The starting design was a 79-residue minibinder that had no reliably predicted resting place on its target, a cyanovirin-N domain-containing protein from Penicillium.

Target sequence, possibly one domain of the protein: MAFNETACDIHLSIHDGGTHLVAICNNDEGSGITGDLLLDQCLGNKDGHFEWGGTNFSKNAKNVTFSTEGPDRKPVLHSELLDSSGHYVQDKVDLASHIANVEGELKFTQPED

Starting binder sequence: SKRKRFNADYKFEGMKFKDENGNKVDDDKVKTYVFEYEKDDNGKYTIRLYYEDKDSGELKKLKGFWPAELMAKAIEELQ

All structures and binding outcomes described here were computed, not measured. Each trial altered the best design so far, called the incumbent, and was compared with it.

## Trial 1: Strand 4 and its loop

With K61R/L62A/W66I, computed binding went up, and the variant became the incumbent. A defined pose emerged, with the binder's Arg61 hydrogen-bonding to target Ser31 and the backbone of target Glu29 and Gly30, which binder Ala62 grazed. Binder Ile66 rested on target Gly30 and Ser31, its backbone bonding to target Asn26. Arginine can donate hydrogen bonds to several neighbouring oxygens, although its contribution was not isolated.

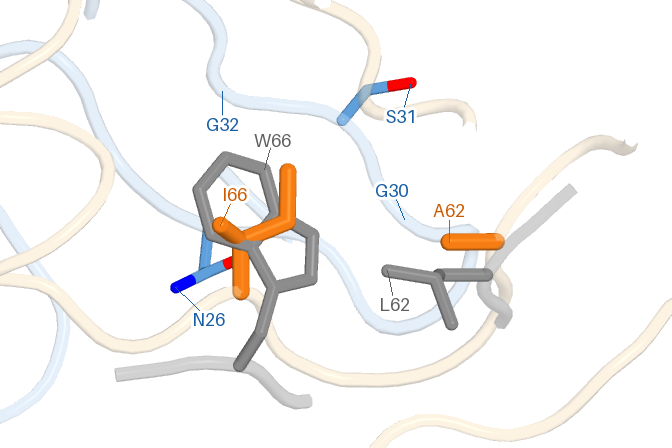
W66I and L62A near target Asn26 and Gly30 to Gly32, with old side chains gray, new ones orange and target residues blue. These views use one predicted model apiece and draw its polar contacts as dashes; the text goes by what most predictions agree on, which may be fewer bonds.

## Trial 2: Exchanging aromatic residues

Y45W/T46Y/F65S/I66H weakened the modelled interaction and was dropped. The incumbent's Tyr45 had lain against target Ile24 and paired backbones with target Thr34, while its Phe65 covered target Thr6 and Asn26. The variant could not be placed reliably; bulkier rings on strand 3 or a more polar loop may have disturbed the fit.

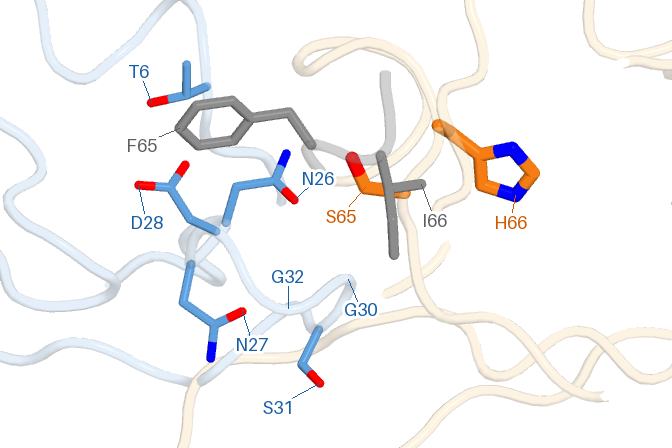
I66H and F65S, overlaid on the earlier pose, near target Thr6, Asn26, Gly30 and Ser31.

## Trial 3: Two loop side chains

Computed binding went down with K63H/I66V, so the incumbent stayed. Its Lys63 had only brushed target Glu29 and Gly30, whereas its Ile66 sat against target Gly30 and Ser31. No dependable pose remained, perhaps because valine offered less surface or histidine less charge near the glutamate.

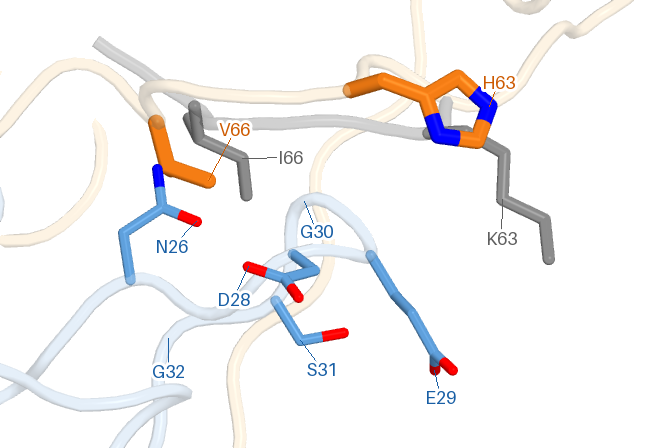
I66V and K63H beside target Asn26 and Asp28 to Gly32.

## Trial 4: From loop to helix

G64A/A68P strengthened the modelled interaction and was carried forward. The binder's Ala64 retained glycine's backbone hydrogen bond to target Gly30. In its helix, Pro68 settled on target Thr6, which alanine had merely skimmed, and binder Met71 gained contact with target Ala7 and Ile24. Both substitutions restrict backbone motion and may have steadied this segment.

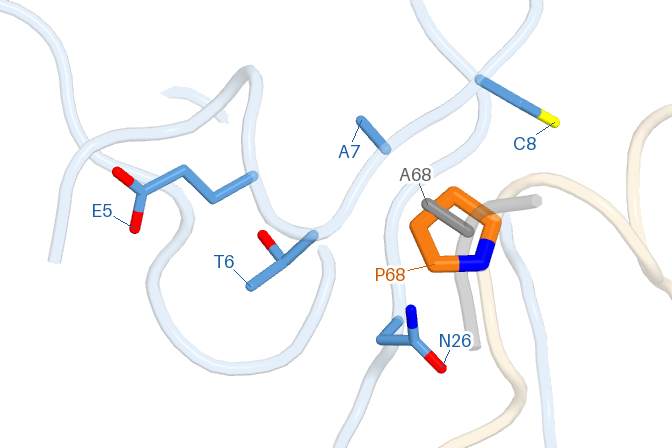
A68P beside target Glu5 to Cys8 and Asn26.

## Trial 5: Strand 1 and the helix

After K4I/I75L, computed binding rose, giving a new incumbent. Binder position 4 made no lasting contact in either form. In the helix, Ile75 had touched target Ile24, whereas leucine lay against target Asp9. Binder Met71 and Ala72 lost packing, so the contacts did not readily explain the gain.

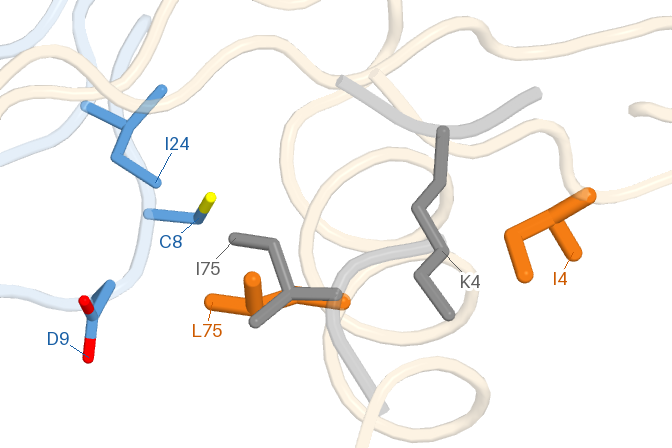
I75L and K4I, with target Cys8, Asp9 and Ile24.

## Trial 6: Two leucines and a tyrosine

The modelled interaction became much weaker with R61L/A64L/P68Y, which was discarded. No clear pose survived. Leucine could not supply the side-chain hydrogen bonds of binder Arg61, and larger residues may have crowded the places where Ala64 and Pro68 had met target Gly30, Thr6 and Ala7.

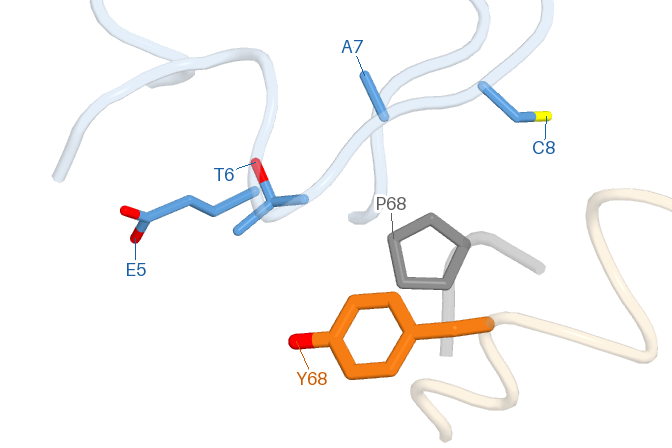
P68Y, overlaid on the earlier pose, beside target Glu5 to Cys8.

## Trial 7: Strand, loop and helix

R61S/F65L/P68R sent computed binding sharply down, leaving the incumbent in place. The binder's Arg61 had bonded to target Glu29 through Ser31, and its Phe65 and Pro68 had both leaned on target Thr6. Changing both patches together may explain why the variant's placement became uncertain.

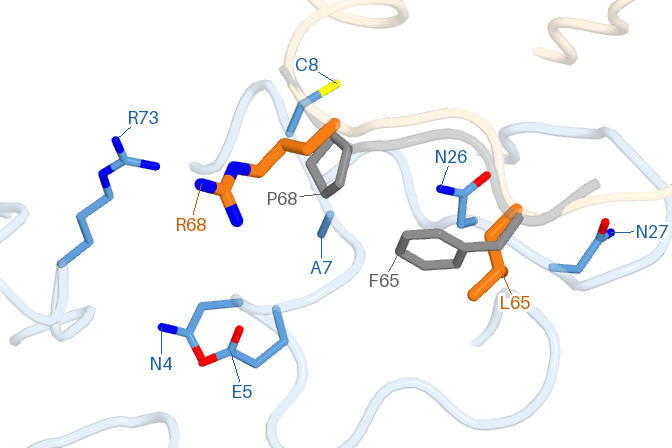
P68R and F65L near target Glu5, Ala7, Cys8, Asn26 and Asn27.

## Trial 8: A charge reversal and a hydroxyl

D41K/A72S lowered computed binding and was not kept. Binder loop position 41 still lacked steady contact, and Ser72 in the helix grazed target Cys8 as alanine had. Binder Met71 even regained target Ala7, leaving the decline unexplained by the contacts.

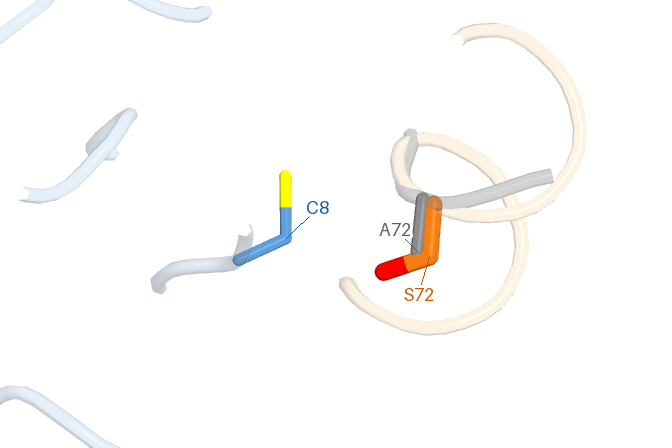
A72S beside target Cys8.

## Trial 9: Three polar substitutions

The modelled interaction grew stronger with D28S/K44R/F65N, and all three were retained. On strand 3, the binder's Arg44 kept lysine's packing against target Thr34 and added a salt bridge to target Asp36. Where phenylalanine had only packed, binder Asn65 hydrogen-bonded to target Asp28 and the backbone of target Asn27. Either new pairing plausibly suited this acidic surface; the binder's own position 28 made no steady contact.

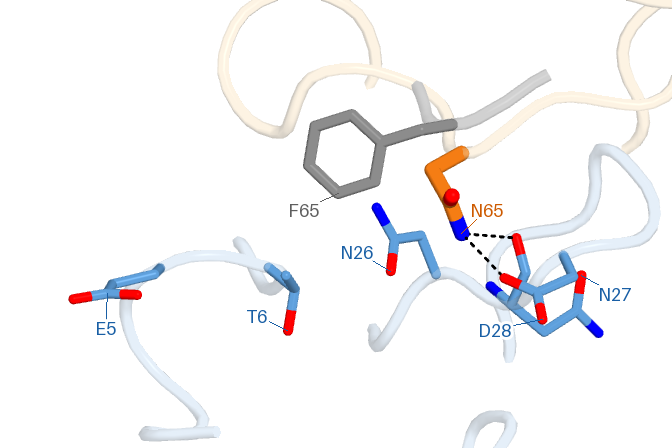
F65N beside target Glu5, Thr6 and Asn26 to Asp28.

## Trial 10: Two smaller residues and a charge

With T46S/A62G/M71R, computed binding fell steeply, and the incumbent stood. Its Thr46 and Ala62 had touched the target only lightly, while its Met71 rested on target Cys8 and Asn26. The variant lacked a trustworthy pose, possibly because arginine fitted that uncharged patch poorly or glycine loosened the loop.

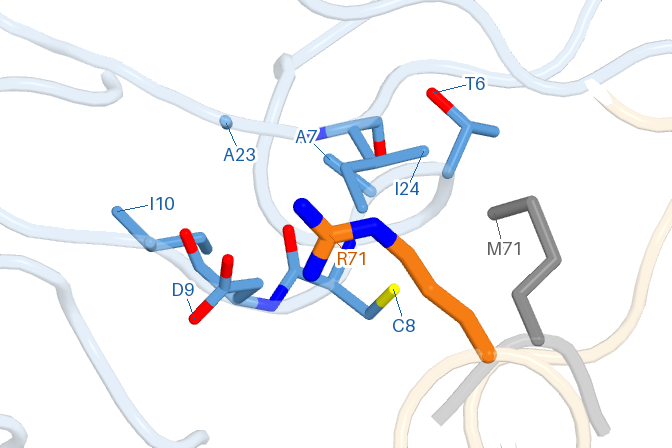
M71R, overlaid on the earlier pose, near target Thr6 to Ile10 and Ile24.

## Trial 11: Arginines on strand 3

R44T/R48Q made the modelled interaction far weaker and was set aside. Binder Thr44 lost the salt bridge to target Asp36 and scarcely reached target Ile33 and Thr34. The binder's Gln48 gained a hydrogen bond to target Ser31, but its Arg61 lost those to target Gly30 and Ser31, suggesting competition for a partner.

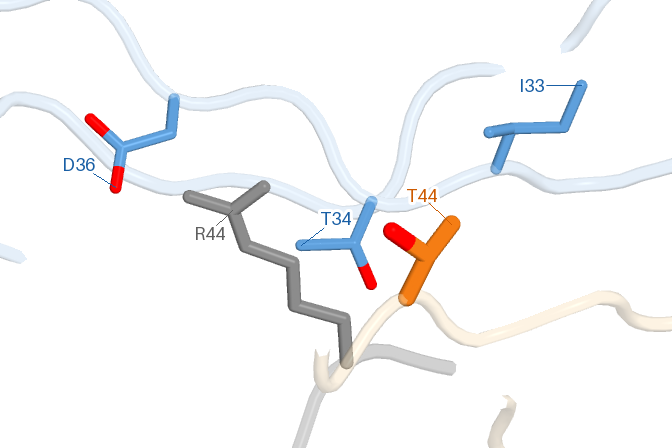
R44T beside target Ile33, Thr34 and Asp36.

## Trial 12: Strand 2 and two loops

Computed binding went up with F17V/F35L/E36D/S56T, which became the incumbent. None of these binder positions held a steady target contact before or after. An effect on the binder's fold was possible, but the contacts offered no explanation.

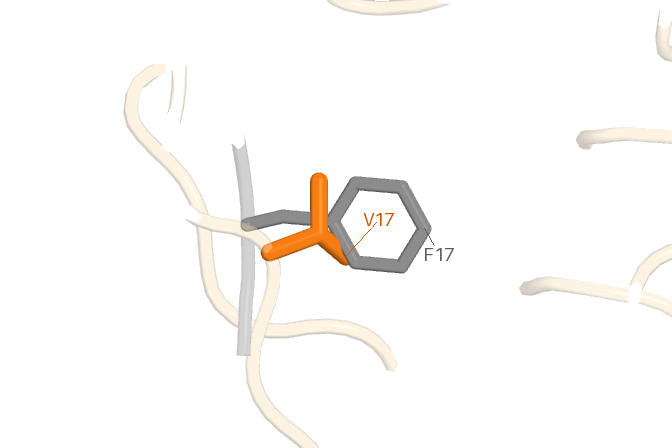
F17V, with no target residue near enough to be drawn.

## Trial 13: Around strands 3 and 4

Y45A/R61Q/A62L greatly weakened the modelled interaction and was rejected. The binder's Ala45 kept tyrosine's contacts with target Ile24 and Thr34, but its Gln61 bonded only to target Ser31, and its Leu62 just brushed target Gly30. Binder Leu49 lost its backbone bond to that glycine, and binder Ile47 and Lys63 lost packing. Arginine's hold on the target backbone may have supported these neighbouring contacts.

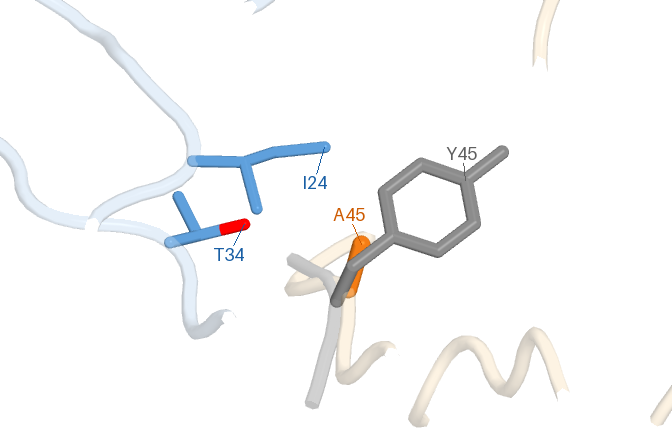
Y45A beside target Ile24 and Thr34.

## Trial 14: Branched residues and a histidine

A large drop in computed binding followed R44V/T46I/I47V/R61H, so the incumbent remained. The binder's Val44 and Ile46 packed against target Ile33, but the salt bridge disappeared and binder Val47 lost target Ile24. Binder His61 bonded only to the backbone of target Glu29, and binder Asn65 lost its hydrogen bonds. The added hydrophobic contact apparently could not compensate.

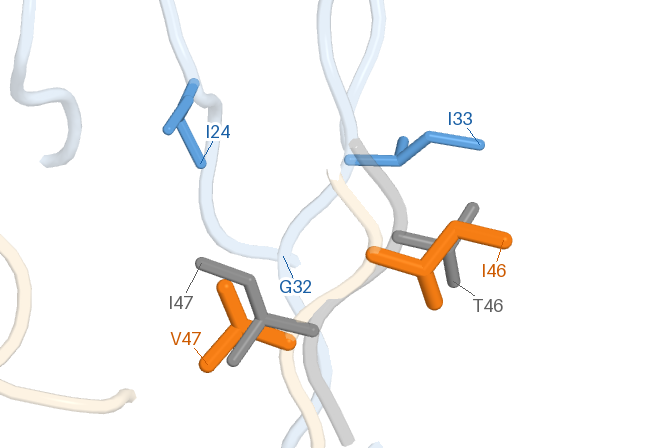
I47V and T46I beside target Ile24, Gly32 and Ile33.

## Trial 15: The loop after strand 4

With A62Y/N65K/I66S, the modelled interaction got much weaker, and none was kept. Binder Tyr62 touched the target as lightly as alanine had. The binder's Lys65 traded hydrogen bonds for packing against target Thr6, Asn26 and Asn27, while its Ser66 kept the backbone bond but lost isoleucine's packing. Binder Ala64 also released target Gly30, suggesting that the loop had shifted.

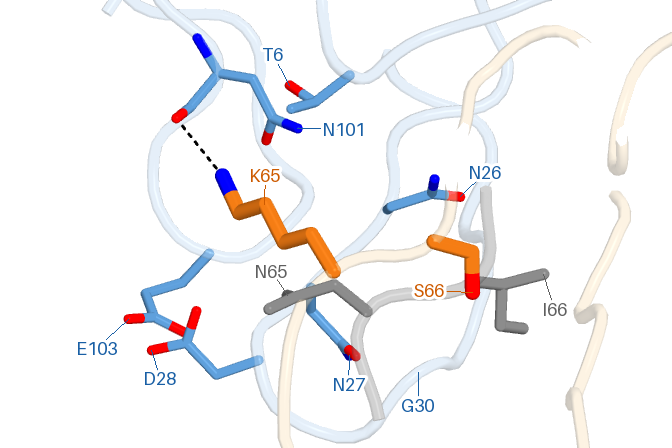
N65K and I66S near target Thr6, Asn26 to Asp28 and Gly30.

## Trial 16: Along strand 3

R44D/Y45F/L49H brought computed binding far down and was not adopted. These binder positions had held target Asp36, Thr34 and Gly30 respectively, and the variant had no convincing pose. Repulsion between binder Asp44 and target Asp36 was a plausible cause, though not tested separately.

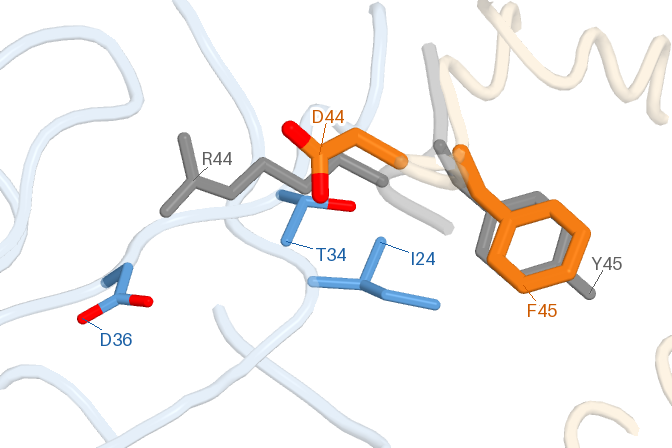
Y45F and R44D beside target Ile24, Thr34 and Asp36.

## What the predictions favored

The best design came from trial 12 and combined the substitutions of trials 1, 4, 5, 9 and 12. Its interface was confidently predicted, and its modelled interaction was far stronger than the starting design's.

Final binder sequence: SKRIRFNADYKFEGMKVKDENGNKVDDSKVKTYVLDYEKDDNGRYTIRLYYEDKDTGELKRAKANIPPELMAKALEELQ

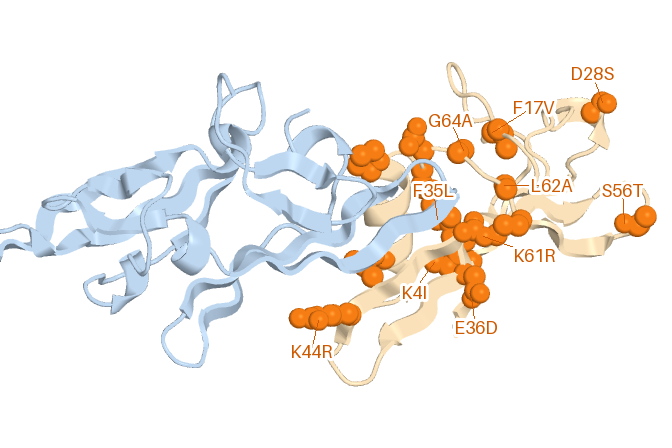
The final complex, with the target pale blue, the binder pale orange and side chains changed from the start as orange spheres.

The predictions favored a binder strand whose Tyr45, Ile47 and Leu49 paired backbones with target Thr34, Gly32 and Gly30. Around it, they favored long, positive side chains: binder Arg44 for target Asp36, binder Lys63 for target Glu29, and binder Arg61 for target Ser31 and the adjacent backbone.

The preferred binder loop had small alanines at 62 and 64, a hydrogen-bonding asparagine at 65 and a hydrophobic isoleucine at 66. The binder helix laid nonpolar Pro68, Met71, Ala72 and Leu75 along target Thr6 to Asp9.

Computed binding went down in variants that shortened the arginine at 44 or 61, replaced Ile66, enlarged Pro68 or put a charge at 71. All these binder substitutions came with others, so the predictions argued for avoiding them without establishing the cost of each.